# Designing a minibinder against a Prp3 C-terminal domain-containing protein

The target is a small nuclear ribonucleoprotein Prp3 C-terminal domain-containing protein from Protostomia.

Target sequence: MGVHVAVYRVKDLFECASAKFKVEANASQLHMTGTVALHRGCCVVVVEGGPKQHAKYKRLMLHRIKWEEDMVKDADGSDVPNSCSLVWEGTVQQRAFGDMKFKVFAIEKQARAHFQSHRVEQYWDLAYSGAVLSQAD

Starting binder: MEEEEEEEEEEEEEEEEIEEEIEEIEEDLDELEKKIKNRPRFNKYLGELLKIIYRYAEEYGSSPRGELEYIKLFLSKILNYLDEEEDDEEEE

Predicted structure:
Amino acid sequence: MGVHVAVYRVKDLFECASAKFKVEANASQLHMTGTVALHRGCCVVVVEGGPKQHAKYKRLMLHRIKWEEDMVKDADGSDVPNSCSLVWEGTVQQRAFGDMKFKVFAIEKQARAHFQSHRVEQYWDLAYSGAVLSQAD
Amino acid sequence: MEEEEEEEEEEEEEEEEIEEEIEEIEEDLDELEKKIKNRPRFNKYLGELLKIIYRYAEEYGSSPRGELEYIKLFLSKILNYLDEEEDDEEEE
């Protein structure tokens, strides 16, 4: 009876109009709720729904969308392949979000506050900690 | 028992049909992006064009499927326009 949640980290979802459509349209078709936070170097897609829907969405995010075929700007301005990874999945009691919306945050603290206002700041922290570790490499 | 199984199969078929429709739009978007990469003016405004299309589809599509129908319609018209321009250039 719980709600399954998946959190994805995308390196860049600012300039990929086709990818933005795929992310939103498939969530809507699957009747999934969630949010997309756009921050330079760390974009986060959260989807909430049933296990069957999550299996399909995972295939979309990790296999159907060919992120690495696009070159994008890294946080320091270098051209690198785009990427997407699943940073968390689990079951919760209630949906935290409504219909998926894209929101842009120039400042990391504002992105975190967005998740905090929905009482799920851990989703942001999980994704962002991985982005910071990747930069340190 | 049979009625529940039949309804479940019909829902899966409808879901697959919608999923296929979305995949067709995805293919059209991929094609559009390829066609406009050598047209800096279109490429520059692709995002704004898509926002207009999505807004129209949301306003006038009576259902989620209706929204997809409008998006397909507009993408098809844009792709046909771009194809016609290619043909005109080749004729000259």

All structures and outcomes here are computed predictions, and none has been checked by experiment.

## The binder's first helix

Q: Trial 1 makes two substitutions in the binder's first helix, E12S and E26D. What happens?

A: Predicted affinity decreases, so the starting binder remains the working design. Binder Glu12 has no lasting contact, but Glu26 lies against target Phe21 and Lys22, hydrogen-bonds to Asn26 and forms a salt bridge with Arg64. The variant cannot be placed reliably on the target. Aspartate keeps the charge but is one carbon shorter and may not reach those partners, although E12S could also contribute.

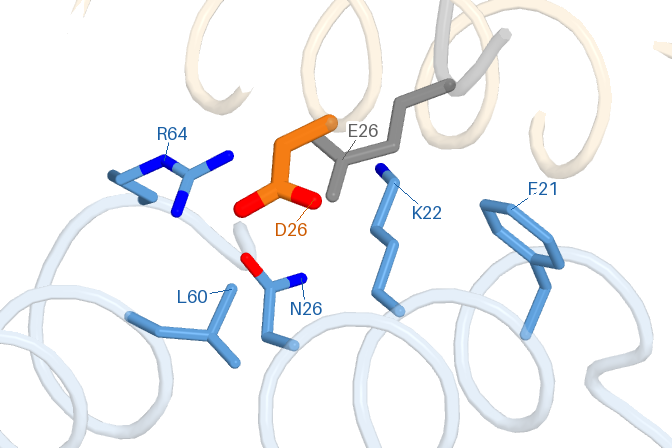
E26D is laid onto the earlier pose near target Phe21, Lys22, Asn26 and Arg64, with the old side chain gray, the new one orange and target residues blue. Here and below, any dashes link polar atoms that lie close in one sampled model; a bond that most other predictions lack is treated as absent in the text.

Q: How does the same helix respond to I18V and E26P in trial 2?

A: The variant is expected to be a weaker binder and is set aside. Its position on the target is uncertain. Valine shortens binder Ile18, which rests on target Gln29, while proline removes the carboxylate that engages target Asn26 and Arg64. Proline also disrupts helical hydrogen bonding, so several causes are plausible.

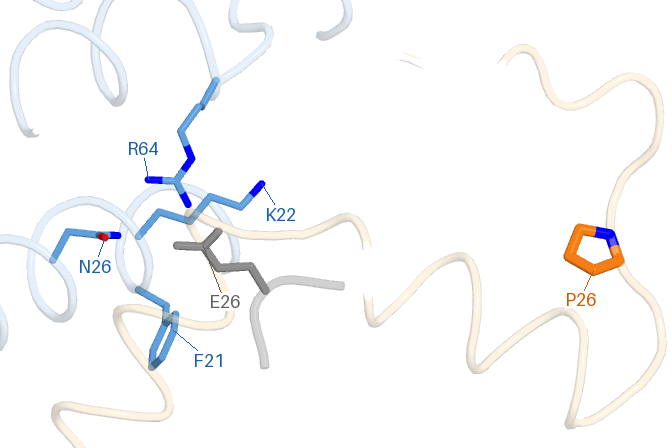
E26P is overlaid on the earlier pose beside target Phe21, Lys22, Asn26 and Arg64.

## Across the first and second helices

Q: Trial 3 puts G47N in the binder's second helix. What does adding a side chain here do?

A: Predicted affinity increases, and G47N enters the working design. Binder Gly47 has no regular partner, whereas Asn47 hydrogen-bonds to Glu15 in a target loop. Elsewhere, the backbone of the binder's own Glu15 gains a hydrogen bond to target Gln29, and binder Glu19 loses its salt bridge with target Lys56. The new amide probably helps by tying the second helix to the target.

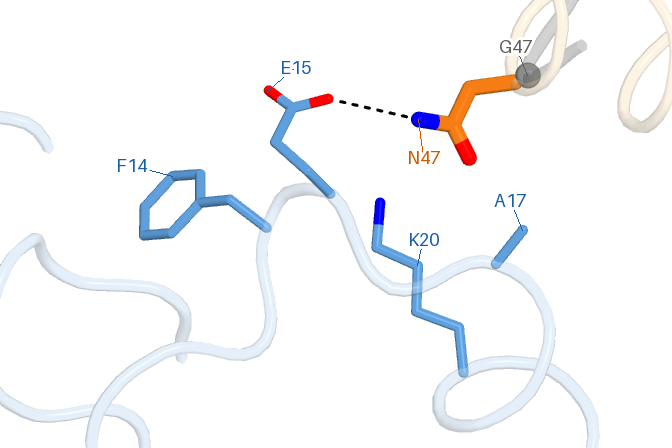
G47N is shown with target Phe14, Glu15, Ala17 and Lys20.

Q: What follows when trial 4 pairs E19D in the first helix with L46E in the second?

A: The pair is expected to reduce affinity greatly and is dropped. Binder Glu19 only grazes target Gln29 and Lys56, and binder Leu46 only brushes target Ala17, yet the variant has no dependable binding position. Such light contacts do not explain so large a loss.

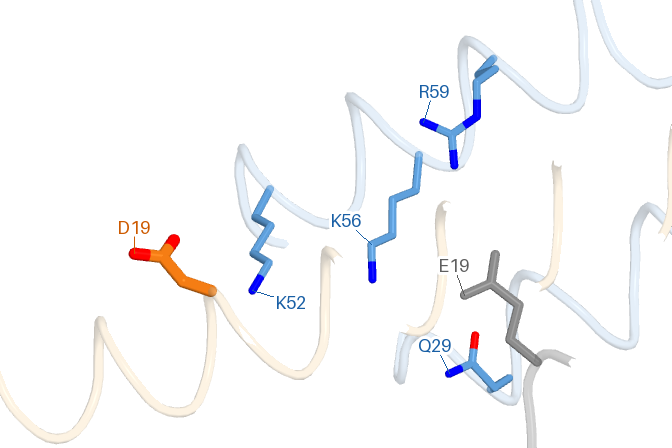
E19D is superimposed on the earlier pose near target Gln29, Lys52, Lys56 and Arg59.

Q: Trial 5 makes a single substitution in the first helix, L29E. How does it fare?

A: Predicted affinity decreases sharply, so the leucine stays. Binder Leu29 sits against target Ser18 and Phe21, and with glutamate no convincing complex emerges. Leucine suits an aromatic neighbor, whereas a carboxylate there would probably have to shed water with little in return.

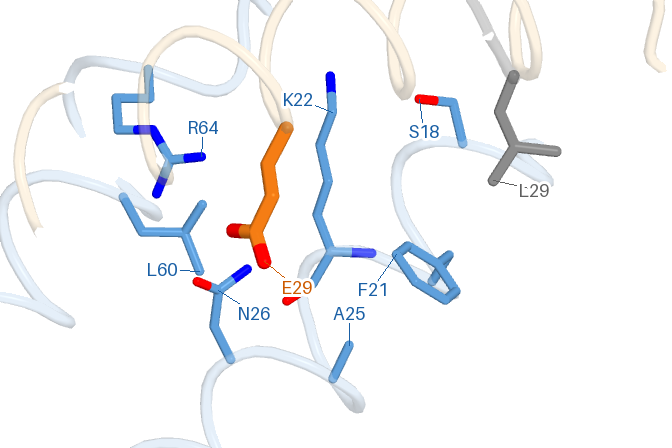
L29E is laid onto the earlier pose among target residues including Ser18, Phe21 and Lys22.

Q: Trial 6 adds two lysines to the second helix, N43K and E58K. What is their effect?

A: They are expected to enhance affinity, and both join the working design. Neither old residue holds a contact, but binder Lys43 forms a salt bridge with Asp70 in a target loop, and binder Lys58 forms another with Glu24 in a target helix. Matching these acids probably helps, though neither lysine can be credited alone.

Other contacts adjust too. Binder Glu15 gains a hydrogen bond to target His31, while binder Asn47 bonds to the backbone of target Ala17 and binder Leu50 settles against that alanine. Binder Asp30 and Glu33 give up hydrogen bonds in the target's Ala17 and Ser18 stretch.

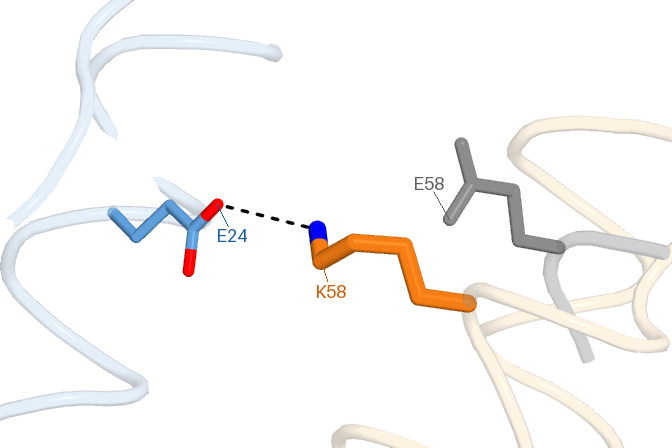
E58K is shown beside target Glu24.

Q: Back in the first helix, what do E15Y and D30Q do in trial 7?

A: The result is expected to be a much weaker binder, and neither is kept. In the working design, Glu15 hydrogen-bonds to target His31 and Asp30 pairs with target Lys22. The variant's placement is unresolved. Tyrosine is bulkier than glutamate and neutral glutamine cannot form a salt bridge, so either change, or both, could be responsible.

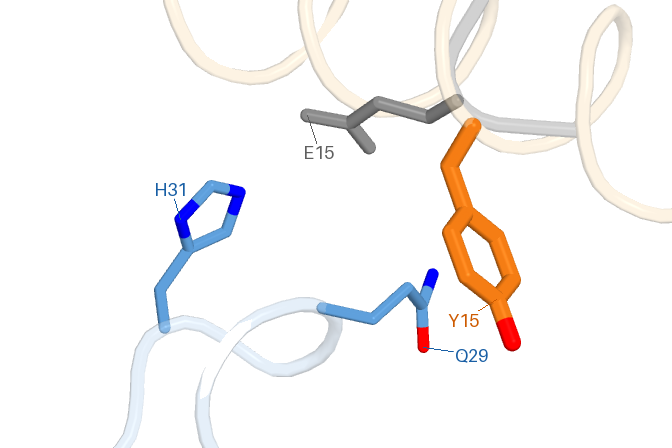
E15Y is overlaid on the earlier pose next to target Gln29 and His31.

## Around target Ala17 and Phe21

Q: Trial 8 changes two residues a turn apart in the second helix, with N47E and L50H. Which way does the prediction move?

A: Predicted affinity decreases, and the working design stands. Binder Asn47 hydrogen-bonds to the backbone of target Glu15 and Ala17, but Glu47 finds no stable partner, perhaps because a carboxylate cannot donate hydrogen bonds. Binder His50 touches target Glu15, Cys16 and Ala17, where Leu50 meets only Ala17. The binder also shifts, and its Tyr54 loses both its packing against target Phe21 and its bond to the Ala17 backbone. New contacts along the first helix apparently do not compensate.

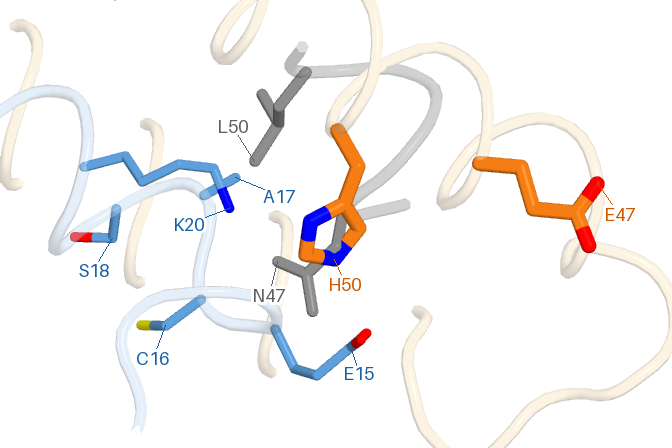
L50H and N47E appear with target Glu15, Cys16, Ala17, Ser18 and Lys20.

Q: Trial 9 applies E26D by itself. What does this conservative substitution do alone?

A: It is expected to reduce affinity severely, so binder Glu26 stays. Glutamate still contacts target Phe21, Lys22, Asn26 and Arg64, while the aspartate variant has no trustworthy fit. With the charge unchanged, length is the likely explanation: the extra carbon provides both packing surface and reach.

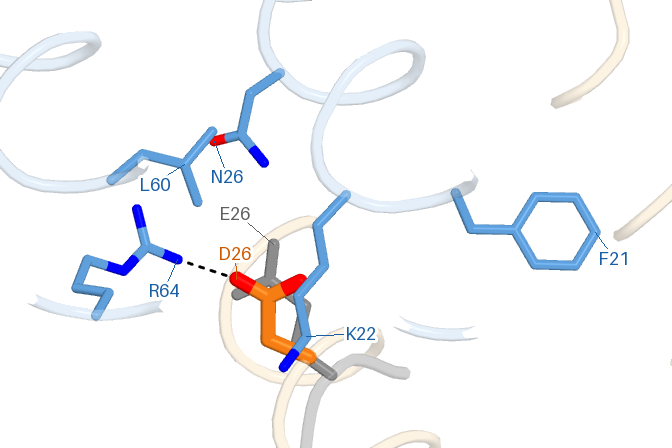
E26D is shown with target Phe21, Lys22, Asn26, Leu60 and Arg64.

Q: What comes of trial 10, with M1H at the binder's N-terminus and Y54I in its second helix?

A: This variant is expected to be a weaker binder and is not kept. Binder position 1 has no persistent contact with either side chain. Binder Tyr54 lies against target Ala17 and Phe21 and hydrogen-bonds to the Ala17 backbone, whereas Ile54 hardly reaches either. Binder Leu50 also loses its contact with that alanine, though binder Lys51 gains contacts with target Glu15 and Ala17. Losing the tyrosine is the likelier cause.

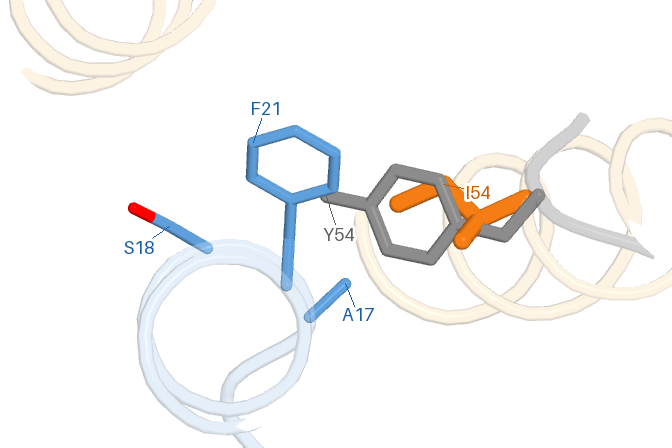
Y54I is shown near target Ala17, Ser18 and Phe21.

Q: Trial 11 reverses a charge in the first helix with K34E. What changes?

A: Predicted affinity is essentially unchanged, and the working design keeps Lys34. Neither side chain engages the target consistently, which probably explains why the charge matters so little.

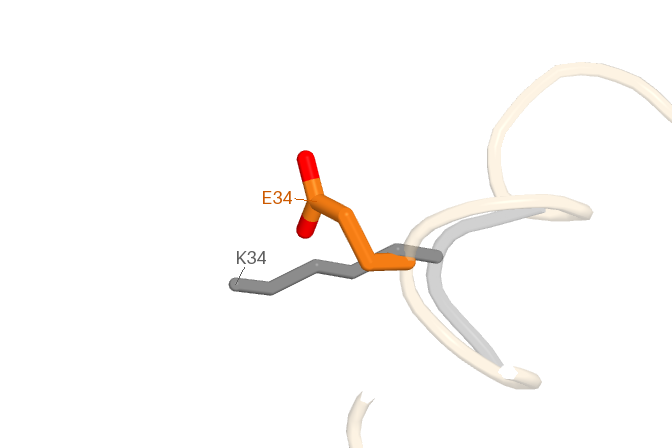
K34E is shown with no target residue near enough to draw.

Q: How do L29A in the first helix and N47Q in the second perform in trial 12?

A: Predicted affinity decreases steeply, and both are discarded. No reliable bound arrangement is found. Alanine removes most of the surface that binder Leu29 offers target Ser18 and Phe21. Glutamine keeps the amide of binder Asn47 but may carry it too far to bond with the backbone of target Glu15 and Ala17. The trial cannot separate these effects.

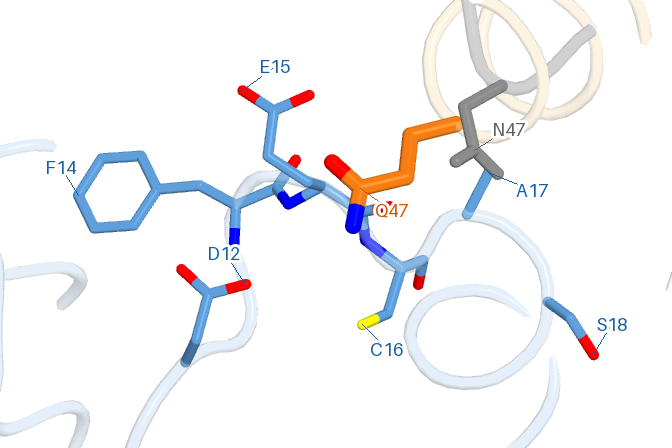
N47Q is laid onto the earlier pose by target residues including Phe14, Glu15, Cys16 and Ala17.

## Polar neighbors of the Ala17 and Phe21 patch

Q: Trial 13 places an aromatic ring in the first helix with E15F. What is the outcome?

A: The substitution is expected to reduce affinity and is left out. Binder Glu15 hydrogen-bonds to target His31, while Phe15 leans on target Gln29 instead. That packing seems a poor trade for the polar bond, a reading consistent with the tyrosine variant in trial 7.

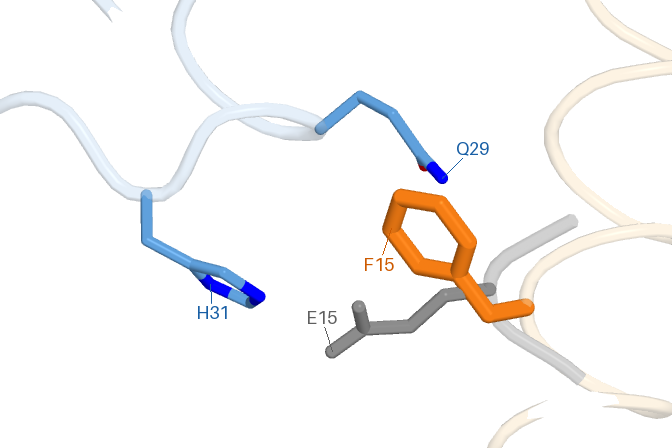
E15F appears beside target Gln29 and His31.

Q: What does L50E, in the second helix, bring in trial 14?

A: The variant is expected to be a far weaker binder, so Leu50 is retained. Like the leucine, binder Glu50 touches target Ala17, and it adds a salt bridge with target Lys20. However, the binder moves, and despite new first-helix contacts, its Asn47 and Tyr54 both lose their hydrogen bonds to the Ala17 backbone. Together with the shift in trial 8, this suggests that a nonpolar residue here helps seat the helix.

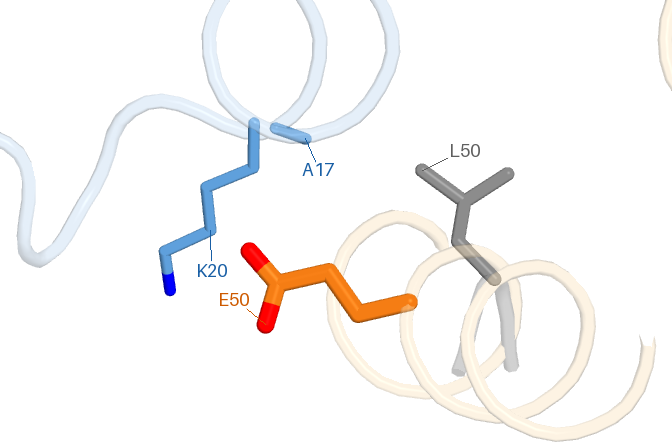
L50E is shown with target Ala17 and Lys20, with the old binder laid onto the new pose.

Q: Trial 15 puts an acid one position along, with K51D. How does it compare with the working design?

A: Predicted affinity increases, and K51D is carried forward. Binder Lys51 hydrogen-bonds to the backbone of target Phe14 but sits close to the positive charge of target Lys20. Asp51 gives up that bond and forms a salt bridge with Lys20. Turning repulsion into attraction is the probable source of the gain.

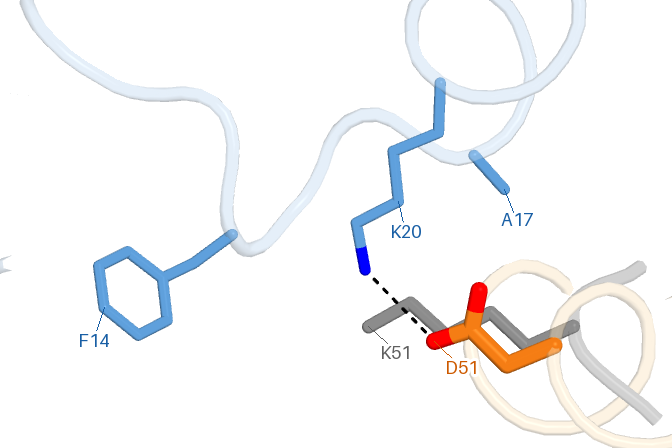
K51D is shown among target Phe14, Ala17 and Lys20.

Q: Another turn along the helix, what does Y54E do in trial 16?

A: It is expected to reduce affinity greatly, and the tyrosine stays. Binder Glu54 merely skims target Phe21, lacking the tyrosine's packing and its hydrogen bond to the target Ala17 backbone. Binder Lys43 also loses target Asp70, and binder Asn47 loses contacts with target Glu15 and Ala17. As with isoleucine, a smaller side chain seems unable to fill the ring's role.

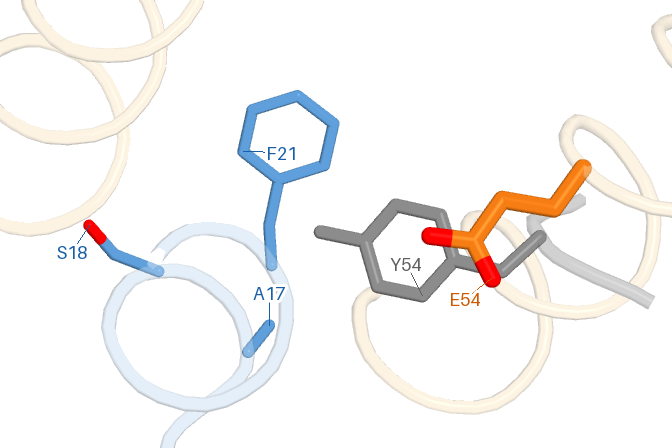
Y54E appears with target Ala17, Ser18 and Phe21.

Q: Trial 17 combines E19K in the first helix with P64K in the third. What results?

A: The variant is expected to be a stronger binder and becomes the working design. Binder Lys19 rests on target Gln29, as Glu19 does just before the change. Binder Pro64 has no lasting contact, but Lys64 forms a salt bridge with target Glu24, and binder Ile22 gains packing against target Phe21. The new charge pair is a plausible contributor, though neither substitution is tested alone.

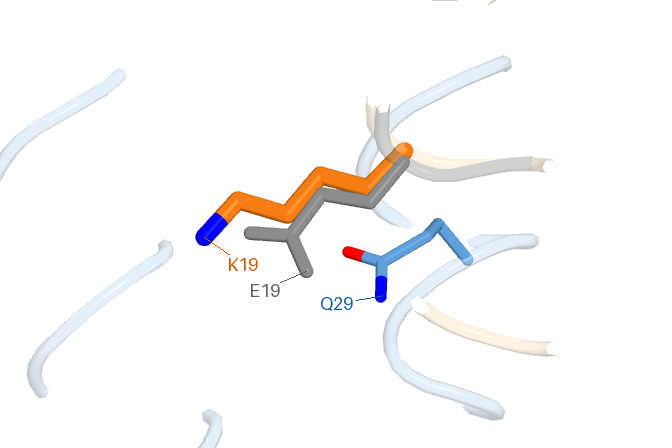
E19K is shown next to target Gln29.

## The whole interface

The best design overall carries E19K, N43K, G47N, K51D, E58K and P64K. Its interface is modelled with confidence, and it is expected to be a much stronger binder than the starting design.

Final binder: MEEEEEEEEEEEEEEEEIKEEIEEIEEDLDELEKKIKNRPRFKKYLNELLDIIYRYAKEYGSSKRGELEYIKLFLSKILNYLDEEEDDEEEE

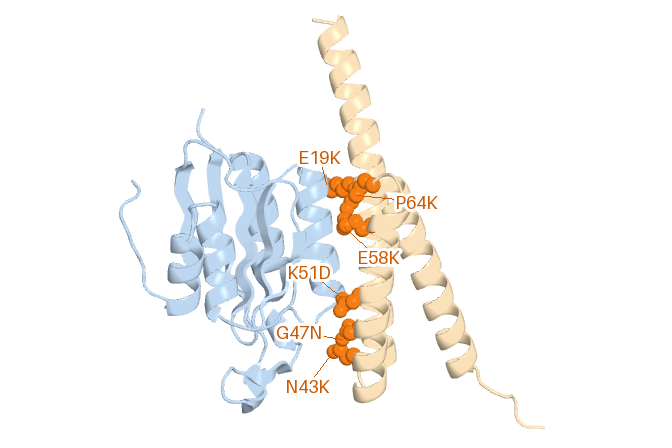
The final complex has the target in pale blue and the binder in pale orange, with side chains that differ from the start as orange spheres.

The predictions favor a binder that surrounds target Phe21 and Ala17 with nonpolar surface. Binder Ile22, Ile25, Leu29, Leu68 and Ile71 gather around the phenylalanine, Leu50 covers the alanine, and Tyr54 spans both. Glutamate at binder position 29, 50 or 54 sharply lowers predicted affinity, even when it gains a salt bridge.

They also favor polar side chains of a particular reach. Binder position 26 calls for glutamate rather than aspartate to meet target Asn26 and Arg64. Asparagine at binder position 47 suits the backbone of target Glu15 and Ala17, and glutamate at binder position 15 suits target His31. Variants with proline at 26, longer side chains at 47 or aromatic rings at 15 all fare worse, though most carry a second substitution.

Around this center, the predictions favor opposite charges: binder Asp51 facing target Lys20, Asp30 facing target Lys22, Lys43 facing target Asp70, and Lys58 and Lys64 facing target Glu24. Of these, only Asp51 is tested in isolation. The pattern argues for avoiding a positive charge beside target Lys20, and for adding charge pairs only where they leave the nonpolar packing and backbone hydrogen bonds around target Ala17 and Phe21 largely intact.